Target, a Holliday junction resolvase from Streptomyces: MSKSKAKGTRAETEVVKYLRQWWPAAERRALSGALDKGDIAGIPGLVIEVKAAATQLIGPWQRETLTEMENASAETGMLVVKRPRKPVSVWDAYLLRVGTLDILADFPEGSPSWLRMDLALGASLLQSLGY

Starting design, a 94-residue minibinder: SEEEEERHRNQMALLRLINQALEKGMSPKQVLDMLNELPKLSDEEIKEVVEAFKEEFGVSEEEAKKILKRILEGKKLMKIKVDENGALDFRPED

Computed backbone of the complex, before any changes:
């Protein structure tokens, strides 16, 4: 396994373990089907993508998360970006507002509706919204 | 601790308002401008906000005032800006 693939796998595992405080059924998504549906399963209506790459490609990763939401018919999505040498609780969480279908329609013009916060707060917000 | 729980409640109240504003179609810049004006509201404007919260959240006047107070306290604790990718960036004050 390459170093970058191993780093991504460890980041996904760490996020899953942390999110189980809110969603005990959270698990790494098994490889299945032709369409990418995000890295984490077990949270109905929510797609989660996890990135641990050294080069920050936030815009492209946000677009990838939107595609995964469409593939999964999810209500919303969260992009989690590892912060090196920081606990998982403060990794960057990018969240979409409710009503993400109109955001998909607006994406090419610079989607203005992402909210970035620490992962701990992002998980709390999503749970409070019913996820 | 009780202090950490209150801080968390204040942060969550602010985040819920921000999420709702974005959901209703406000841009991140419009949200930021709204948040900067919120501490400056007149007593009459505060009454209007409280009434809007009562209707929007289905809560009593007392609870709506509590929500507004929590939002204002949360804003004091947080740095909020629009980042280079257009996201509304919400971080604790240093």
């Amino acid at each position: 396994m390459s170093k970058s693939k191993a780093k991504g796998t460890r980041a996904e595992t760490e996020v899953v373990k942390y999110l189980r405080q809110w969603w005990p059924a959270a698990e790494r998504r098994a490889l299945s089907g032709a369409l990418d549906k995000g890295d984490i399963a077990g949270i109905p209506g929510l797609v989660i993508e996890v990135k641990a790459a050294a080069t920050q490609l936030i815009g492209p990763w946000q677009r990838e998360t939107l595609t995964e939401m469409e593939n999964a018919s999810a209500e919303t999505g969260m992009l989690v970006v590892k912060r090196p040498r920081k606990p998982v609780s403060v990794w960057d969480a990018y969240l979409l507002r409710v009503g993400t279908l109109d955001i998909l329609a607006d994406f090419p013009e610079g989607s203005p509706s992402w909210l970035r916060m620490d992962l701990a707060l992002g998980a709390s917000l999503l749970q409070s919204l019913g996820y | 601790s009780e202090e950490e729980e209150e801080r968390h409640r204040n942060q969550m109240a602010l985040l819920r308002l921000i999420n709702q504003a974005l959901e209703k179609g406000m841009s991140p810049k419009q949200v930021l401008d709204m948040l900067n004006e919120l501490p400056k509201l007149s007593d009459e404007e505060i009454k209007e906000v409280v009434e809007a919260f009562k209707e929007e959240f289905g809560v009593s006047e007392e609870e709506a005032k509590k929500i507004l107070k929590r939002i204002l306290e949360g804003k004091k604790l947080m740095k909020i800006k629009v980042d280079e990718n257009g996201a509304l960036d919400f971080r604790p004050e240093d």

The site combined target strand residues, including W114, L115, R116 and M117, with a helical surface carrying L121, S124, L125 and S128. The binder laid its first helix across L121 and L125, reaching R97, and paired its second strand with the target's backbone at W114 and R116. Every structure and binding effect here was computed, not measured.

The first mutant changed R to T at position 91, on the binder's second strand. R91 had formed a salt bridge with target D92 and rested against R116, close to the like charges of R83 and R116. The variant's predicted grip loosened. Threonine only grazed R116, and binder F90 lost a hydrogen bond to it, so arginine's reach and salt bridge probably outweighed the repulsion.

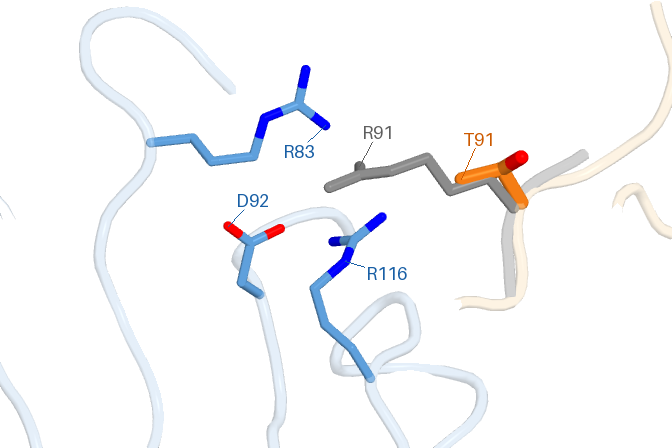
R to T at position 91 near target R83, D92 and R116, with the old side chain gray, the new one orange and target residues blue. These views use one predicted model apiece and draw its polar contacts as dashes; the description keeps to bonds found in a majority of the models.

On the same strand came A to F at position 87, where alanine nestled against target Y94 and W114. In silico, affinity declined sharply relative to the running best. The ring added Q62, and salt bridges to R116 appeared elsewhere, but the first helix lost contacts with M117, S124 and S128. The extra bulk may have levered the binder out of position.

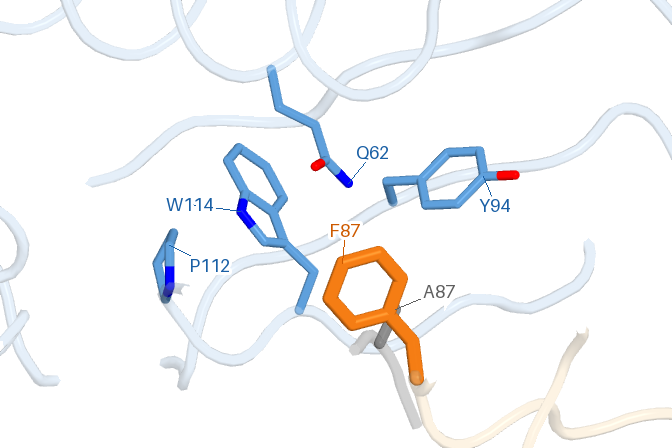
A to F at position 87, with target Q62, Y94, P112 and W114.

Next was L to E at position 15, a first-helix leucine lying on target M117, L121 and L125. Predicted binding came out far weaker than for the running best. No reliable binding arrangement emerged, probably because burying a carboxylate among greasy side chains is costly.

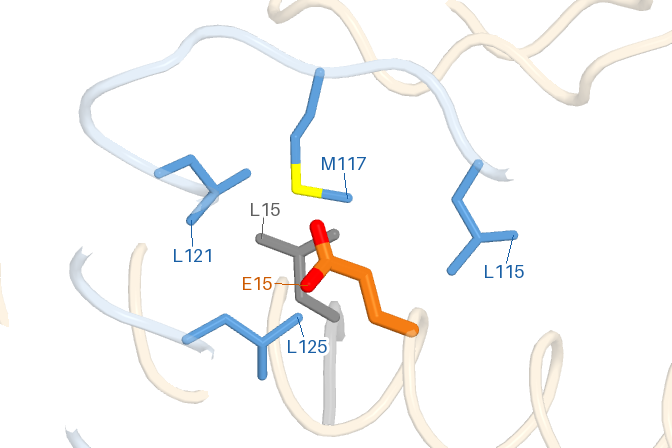
L to E at position 15, with target L115, M117, L121 and L125.

H to Y at position 8 replaced a first-helix histidine that only brushed target L121 and S124. Computed binding was much lower. Tyrosine leaned on S124 and hydrogen-bonded to it, while binder F90 lost a hydrogen bond to R116. The contacts didn't clearly account for so large a drop.

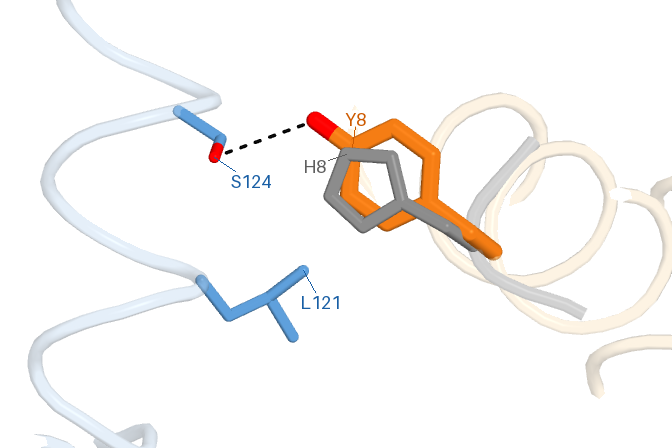
H to Y at position 8, with target L121 and S124.

E to K at position 5 reversed a charge early in that helix, where glutamate had no lasting contact with the target. The model showed a loss in affinity relative to the running best. Lysine made no lasting contact either, though a positive charge near a helix's N-terminus may have been destabilizing.

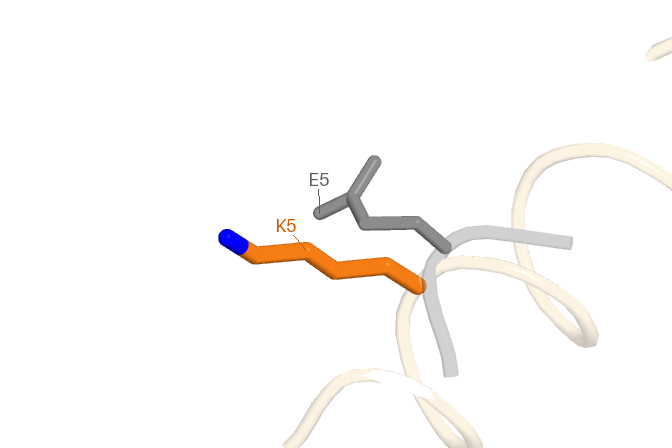
E to K at position 5, with no target residue near enough to draw.

F to W at position 90 enlarged a strand residue whose backbone hydrogen-bonded to target R116 and whose ring sat on M117 and L121. The predicted grip loosened drastically. The complex could no longer be modelled with confidence, suggesting that an indole didn't fit the space a phenyl ring had filled.

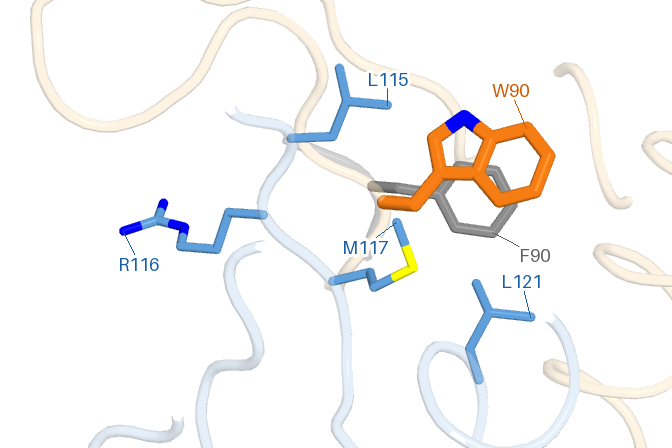
F to W at position 90, with target L115, R116, M117 and L121.

Then came L to A at position 88. This leucine paired its backbone with target W114 and R116 and pressed its side chain against L115. In silico, affinity fell far below the running best. Again there was no convincing docked structure. Alanine can make the same backbone bonds, so the pairing apparently also needed hydrophobic support.

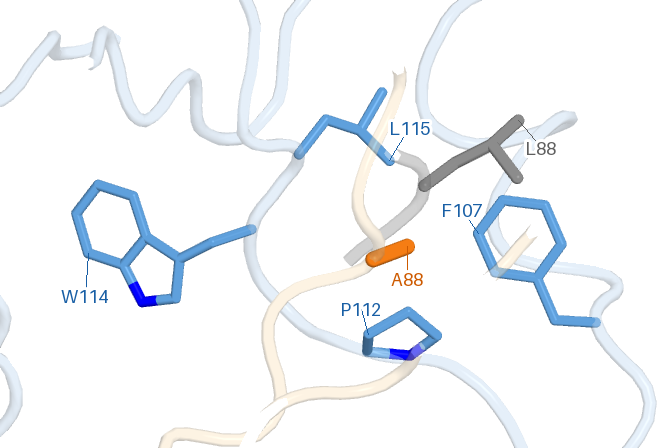
L to A at position 88, with target F107, P112, W114 and L115.

E to F at position 23 altered a first-helix glutamate that rested on target R97. Predicted binding came out about equal to the running best. The ring kept R97 and added T100 and I103, while binder F90 and R91 each lost a contact with R116. Gains and losses may have cancelled, and the starting design remained the running best.

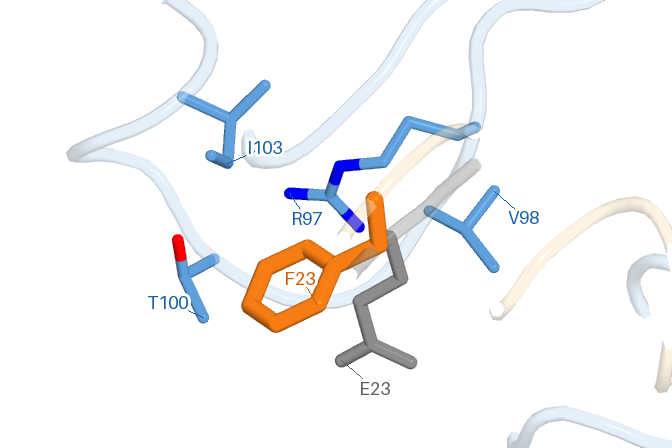
E to F at position 23, with target R97, V98, T100 and I103.

L to M at position 15 returned to the leucine on target M117, L121 and L125. Computed binding was lower. Methionine touched the same residues, so being hydrophobic was apparently not enough. Leucine's branched, less flexible side chain probably fitted more snugly.

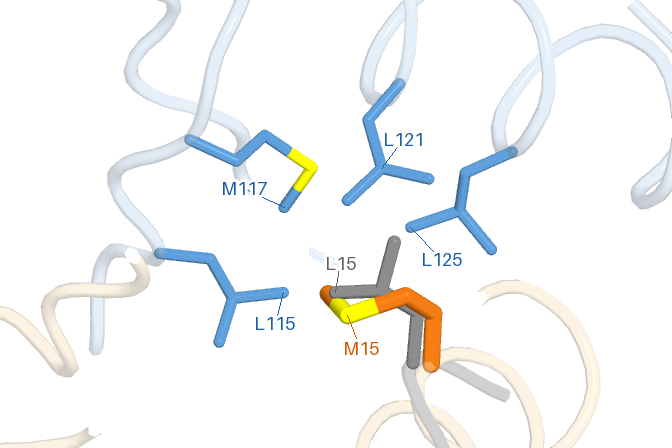
L to M at position 15, with target L115, M117, L121 and L125.

E to G at position 23 removed the side chain that lay against target R97. The binder showed predicted parity in affinity with the running best, which stayed unchanged. Glycine hardly reached R97. With both a ring and no side chain tolerated, this position seemed to contribute little.

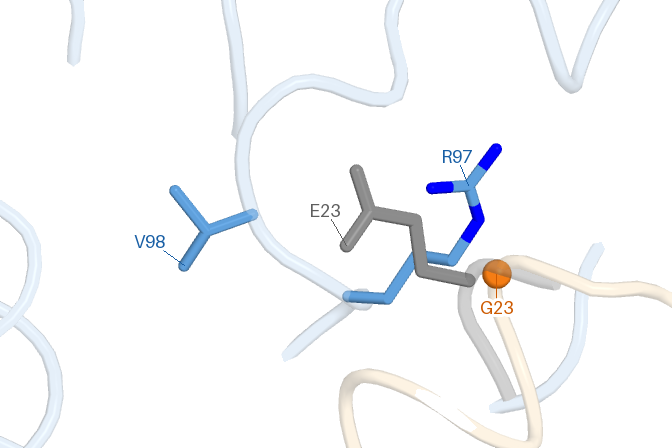
E to G at position 23, with target R97 and V98.

A to K at position 52 changed an alanine in the binder's third helix with no persistent target contact. The predicted grip tightened, and this mutant became the running best. Lysine also stayed clear of the target, but binder N19 gained a hydrogen bond to R97 and E23 a salt bridge with it. The effect was presumably indirect, perhaps through how the helices settled.

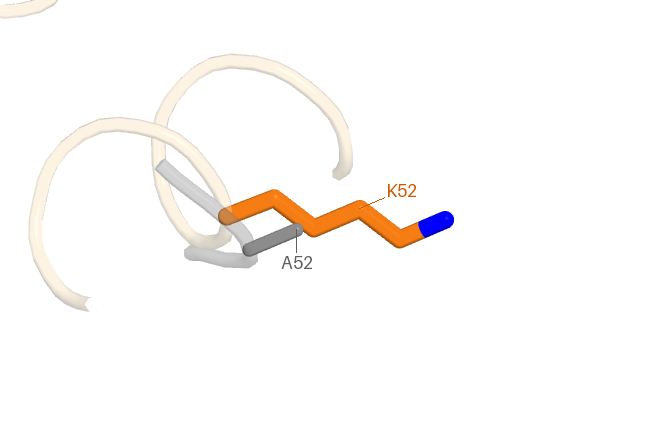
A to K at position 52, with no target residue near enough to draw.

With K52 carried forward, the next mutation was L to F at position 15, where leucine now lay on target M117 and L121. In silico, affinity declined steeply relative to the running best. The ring reached L95, V98, L115, M117, L125 and L129, but the binder shifted, and N19 and F90 lost hydrogen bonds to R97 and R116. Like the other substitutions here, this suggested a patch suited to leucine's size and shape.

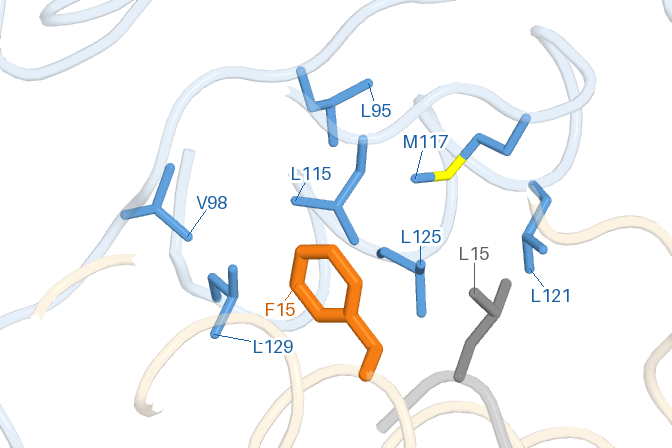
L to F at position 15, with target L95, V98, L115, M117, L121, L125 and L129.

Q to A at position 20 trimmed a first-helix glutamine that had no regular contact with the target. Predicted binding came out much weaker than for the running best. Alanine had none either, and the contacts left this result unexplained.

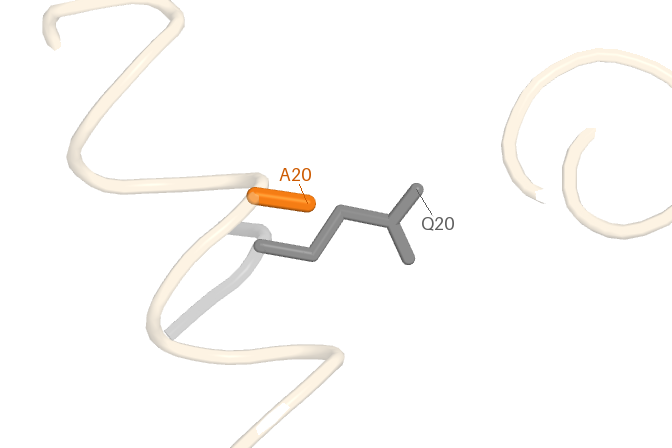
Q to A at position 20, with no target residue near enough to draw.

Next door was N to K at position 19. The asparagine had hydrogen-bonded to target R97 and sat against both R97 and L125. Computed binding was far lower. Lysine lay against V98 and L129 instead. Binder R91 gained a salt bridge with D118, but E23 lost its bridge with R97 and I18 came off L115. A longer, positive side chain was probably a poor neighbour for the target's arginine.

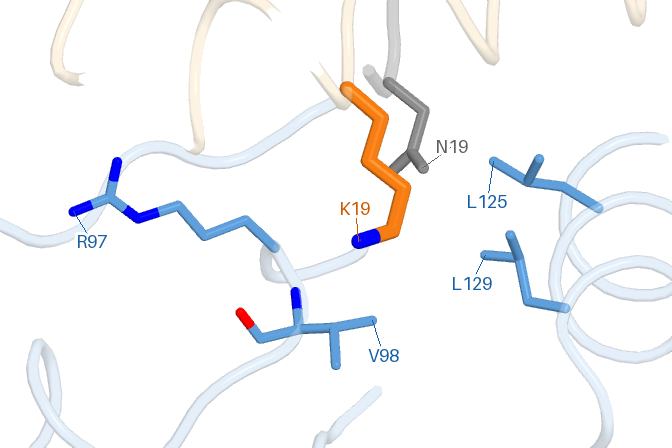
N to K at position 19, with target R97, V98, L125 and L129.

P to Q at position 92 replaced a second-strand proline that just skimmed target D118. The model showed a large loss in affinity relative to the running best. Glutamine touched D118 no more firmly, but the binder moved, with N19 hydrogen-bonding to the V98 backbone instead of R97 and E23 losing its salt bridge. Proline's rigidity may have helped hold the strand in place.

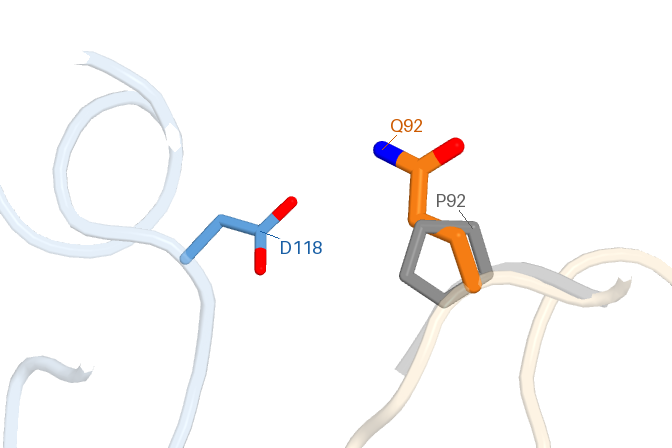
P to Q at position 92, with target D118.

N to D at position 36 added a negative charge to the binder's second helix, where asparagine made no sustained target contact. The predicted grip tightened, making this the running best, with both D36 and K52 kept. Aspartate made no sustained contact either. Longer-range electrostatics or an effect on the binder's fold was possible, but the contacts gave no answer.

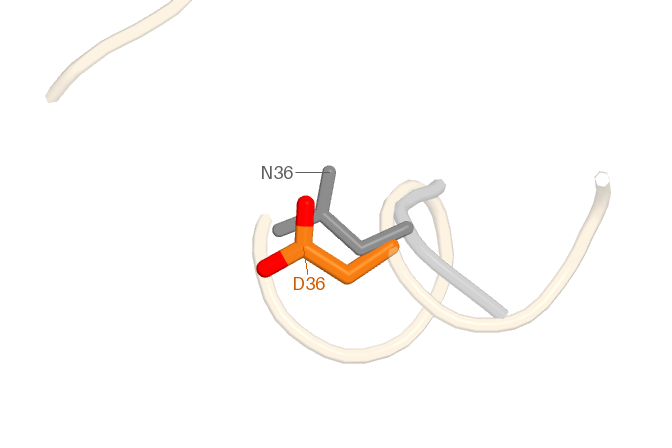
N to D at position 36, with no target residue near enough to draw.

R to G at position 91 removed the arginine that bridged to target D92 and lay along R116. In silico, affinity dropped far below the running best. Glycine had no stable contact, and although binder F90 picked up L115, both L15 and I18 lost it, and N19 left L125. As with threonine, the salt bridge was gone, and glycine's flexibility may also have loosened the strand.

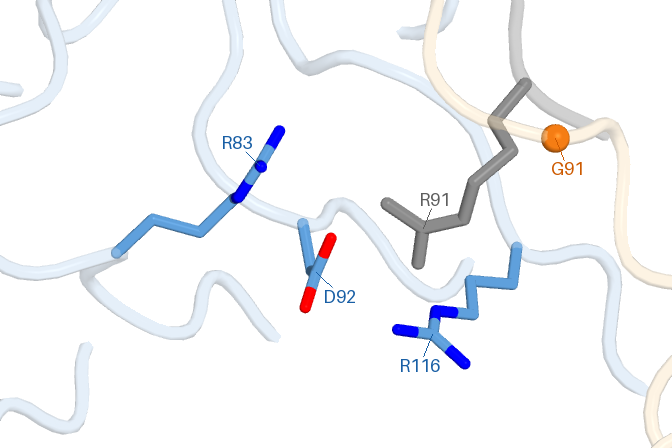
R to G at position 91, with target R83, D92 and R116.

H to N at position 8 revisited the histidine at the fringe of target L121 and S124. Predicted binding came out weaker than for the running best. Asparagine kept no steady hold on either. Since the larger tyrosine had also done worse, histidine's intermediate size may have suited this edge.

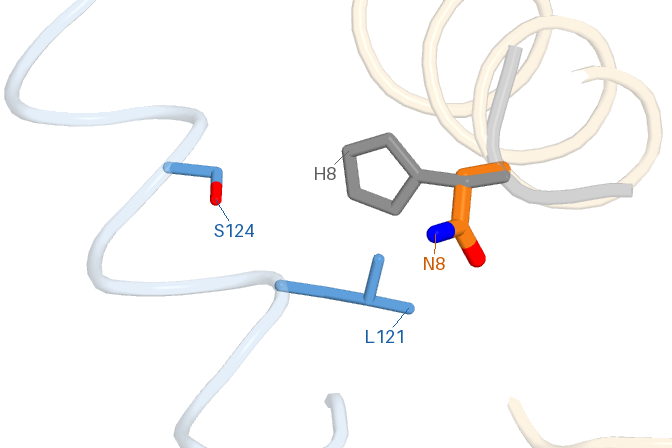
H to N at position 8, with target L121 and S124.

The best design overall carried A to K at position 52 and N to D at position 36. It had a confidently modelled interface and was predicted to bind far better than the start.

Final design: SEEEEERHRNQMALLRLINQALEKGMSPKQVLDMLDELPKLSDEEIKEVVEKFKEEFGVSEEEAKKILKRILEGKKLMKIKVDENGALDFRPED

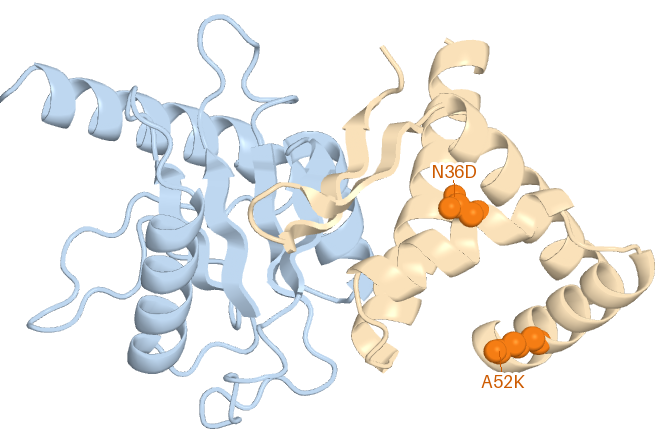
The final complex, with the target pale blue, the binder pale orange and the side chains that differ from the start as orange spheres.

The predictions favored a binder that covered target L115, M117, L121 and L125 with closely fitting hydrophobic side chains: leucine at 15 and 88 and phenylalanine at 90, flanked by M12, I18 and L22. They favored backbone pairing from binder positions 88 and 90 to target W114 and R116, with a small residue at 87, arginine at 91 to reach target D92, and proline at 92. Binder D89 supplied a salt bridge to R116, though it was never varied. Beside target R97, the neutral hydrogen-bonding N19 was preferred to lysine, while position 23 was permissive in the starting design. Away from the main contacts, the predictions favored K52 and D36 and keeping E5, H8 and Q20. They disfavored charge at 15, extra bulk at 15, 87 or 90, and shortening 88 or 91, and added contacts didn't pay when existing ones were disturbed.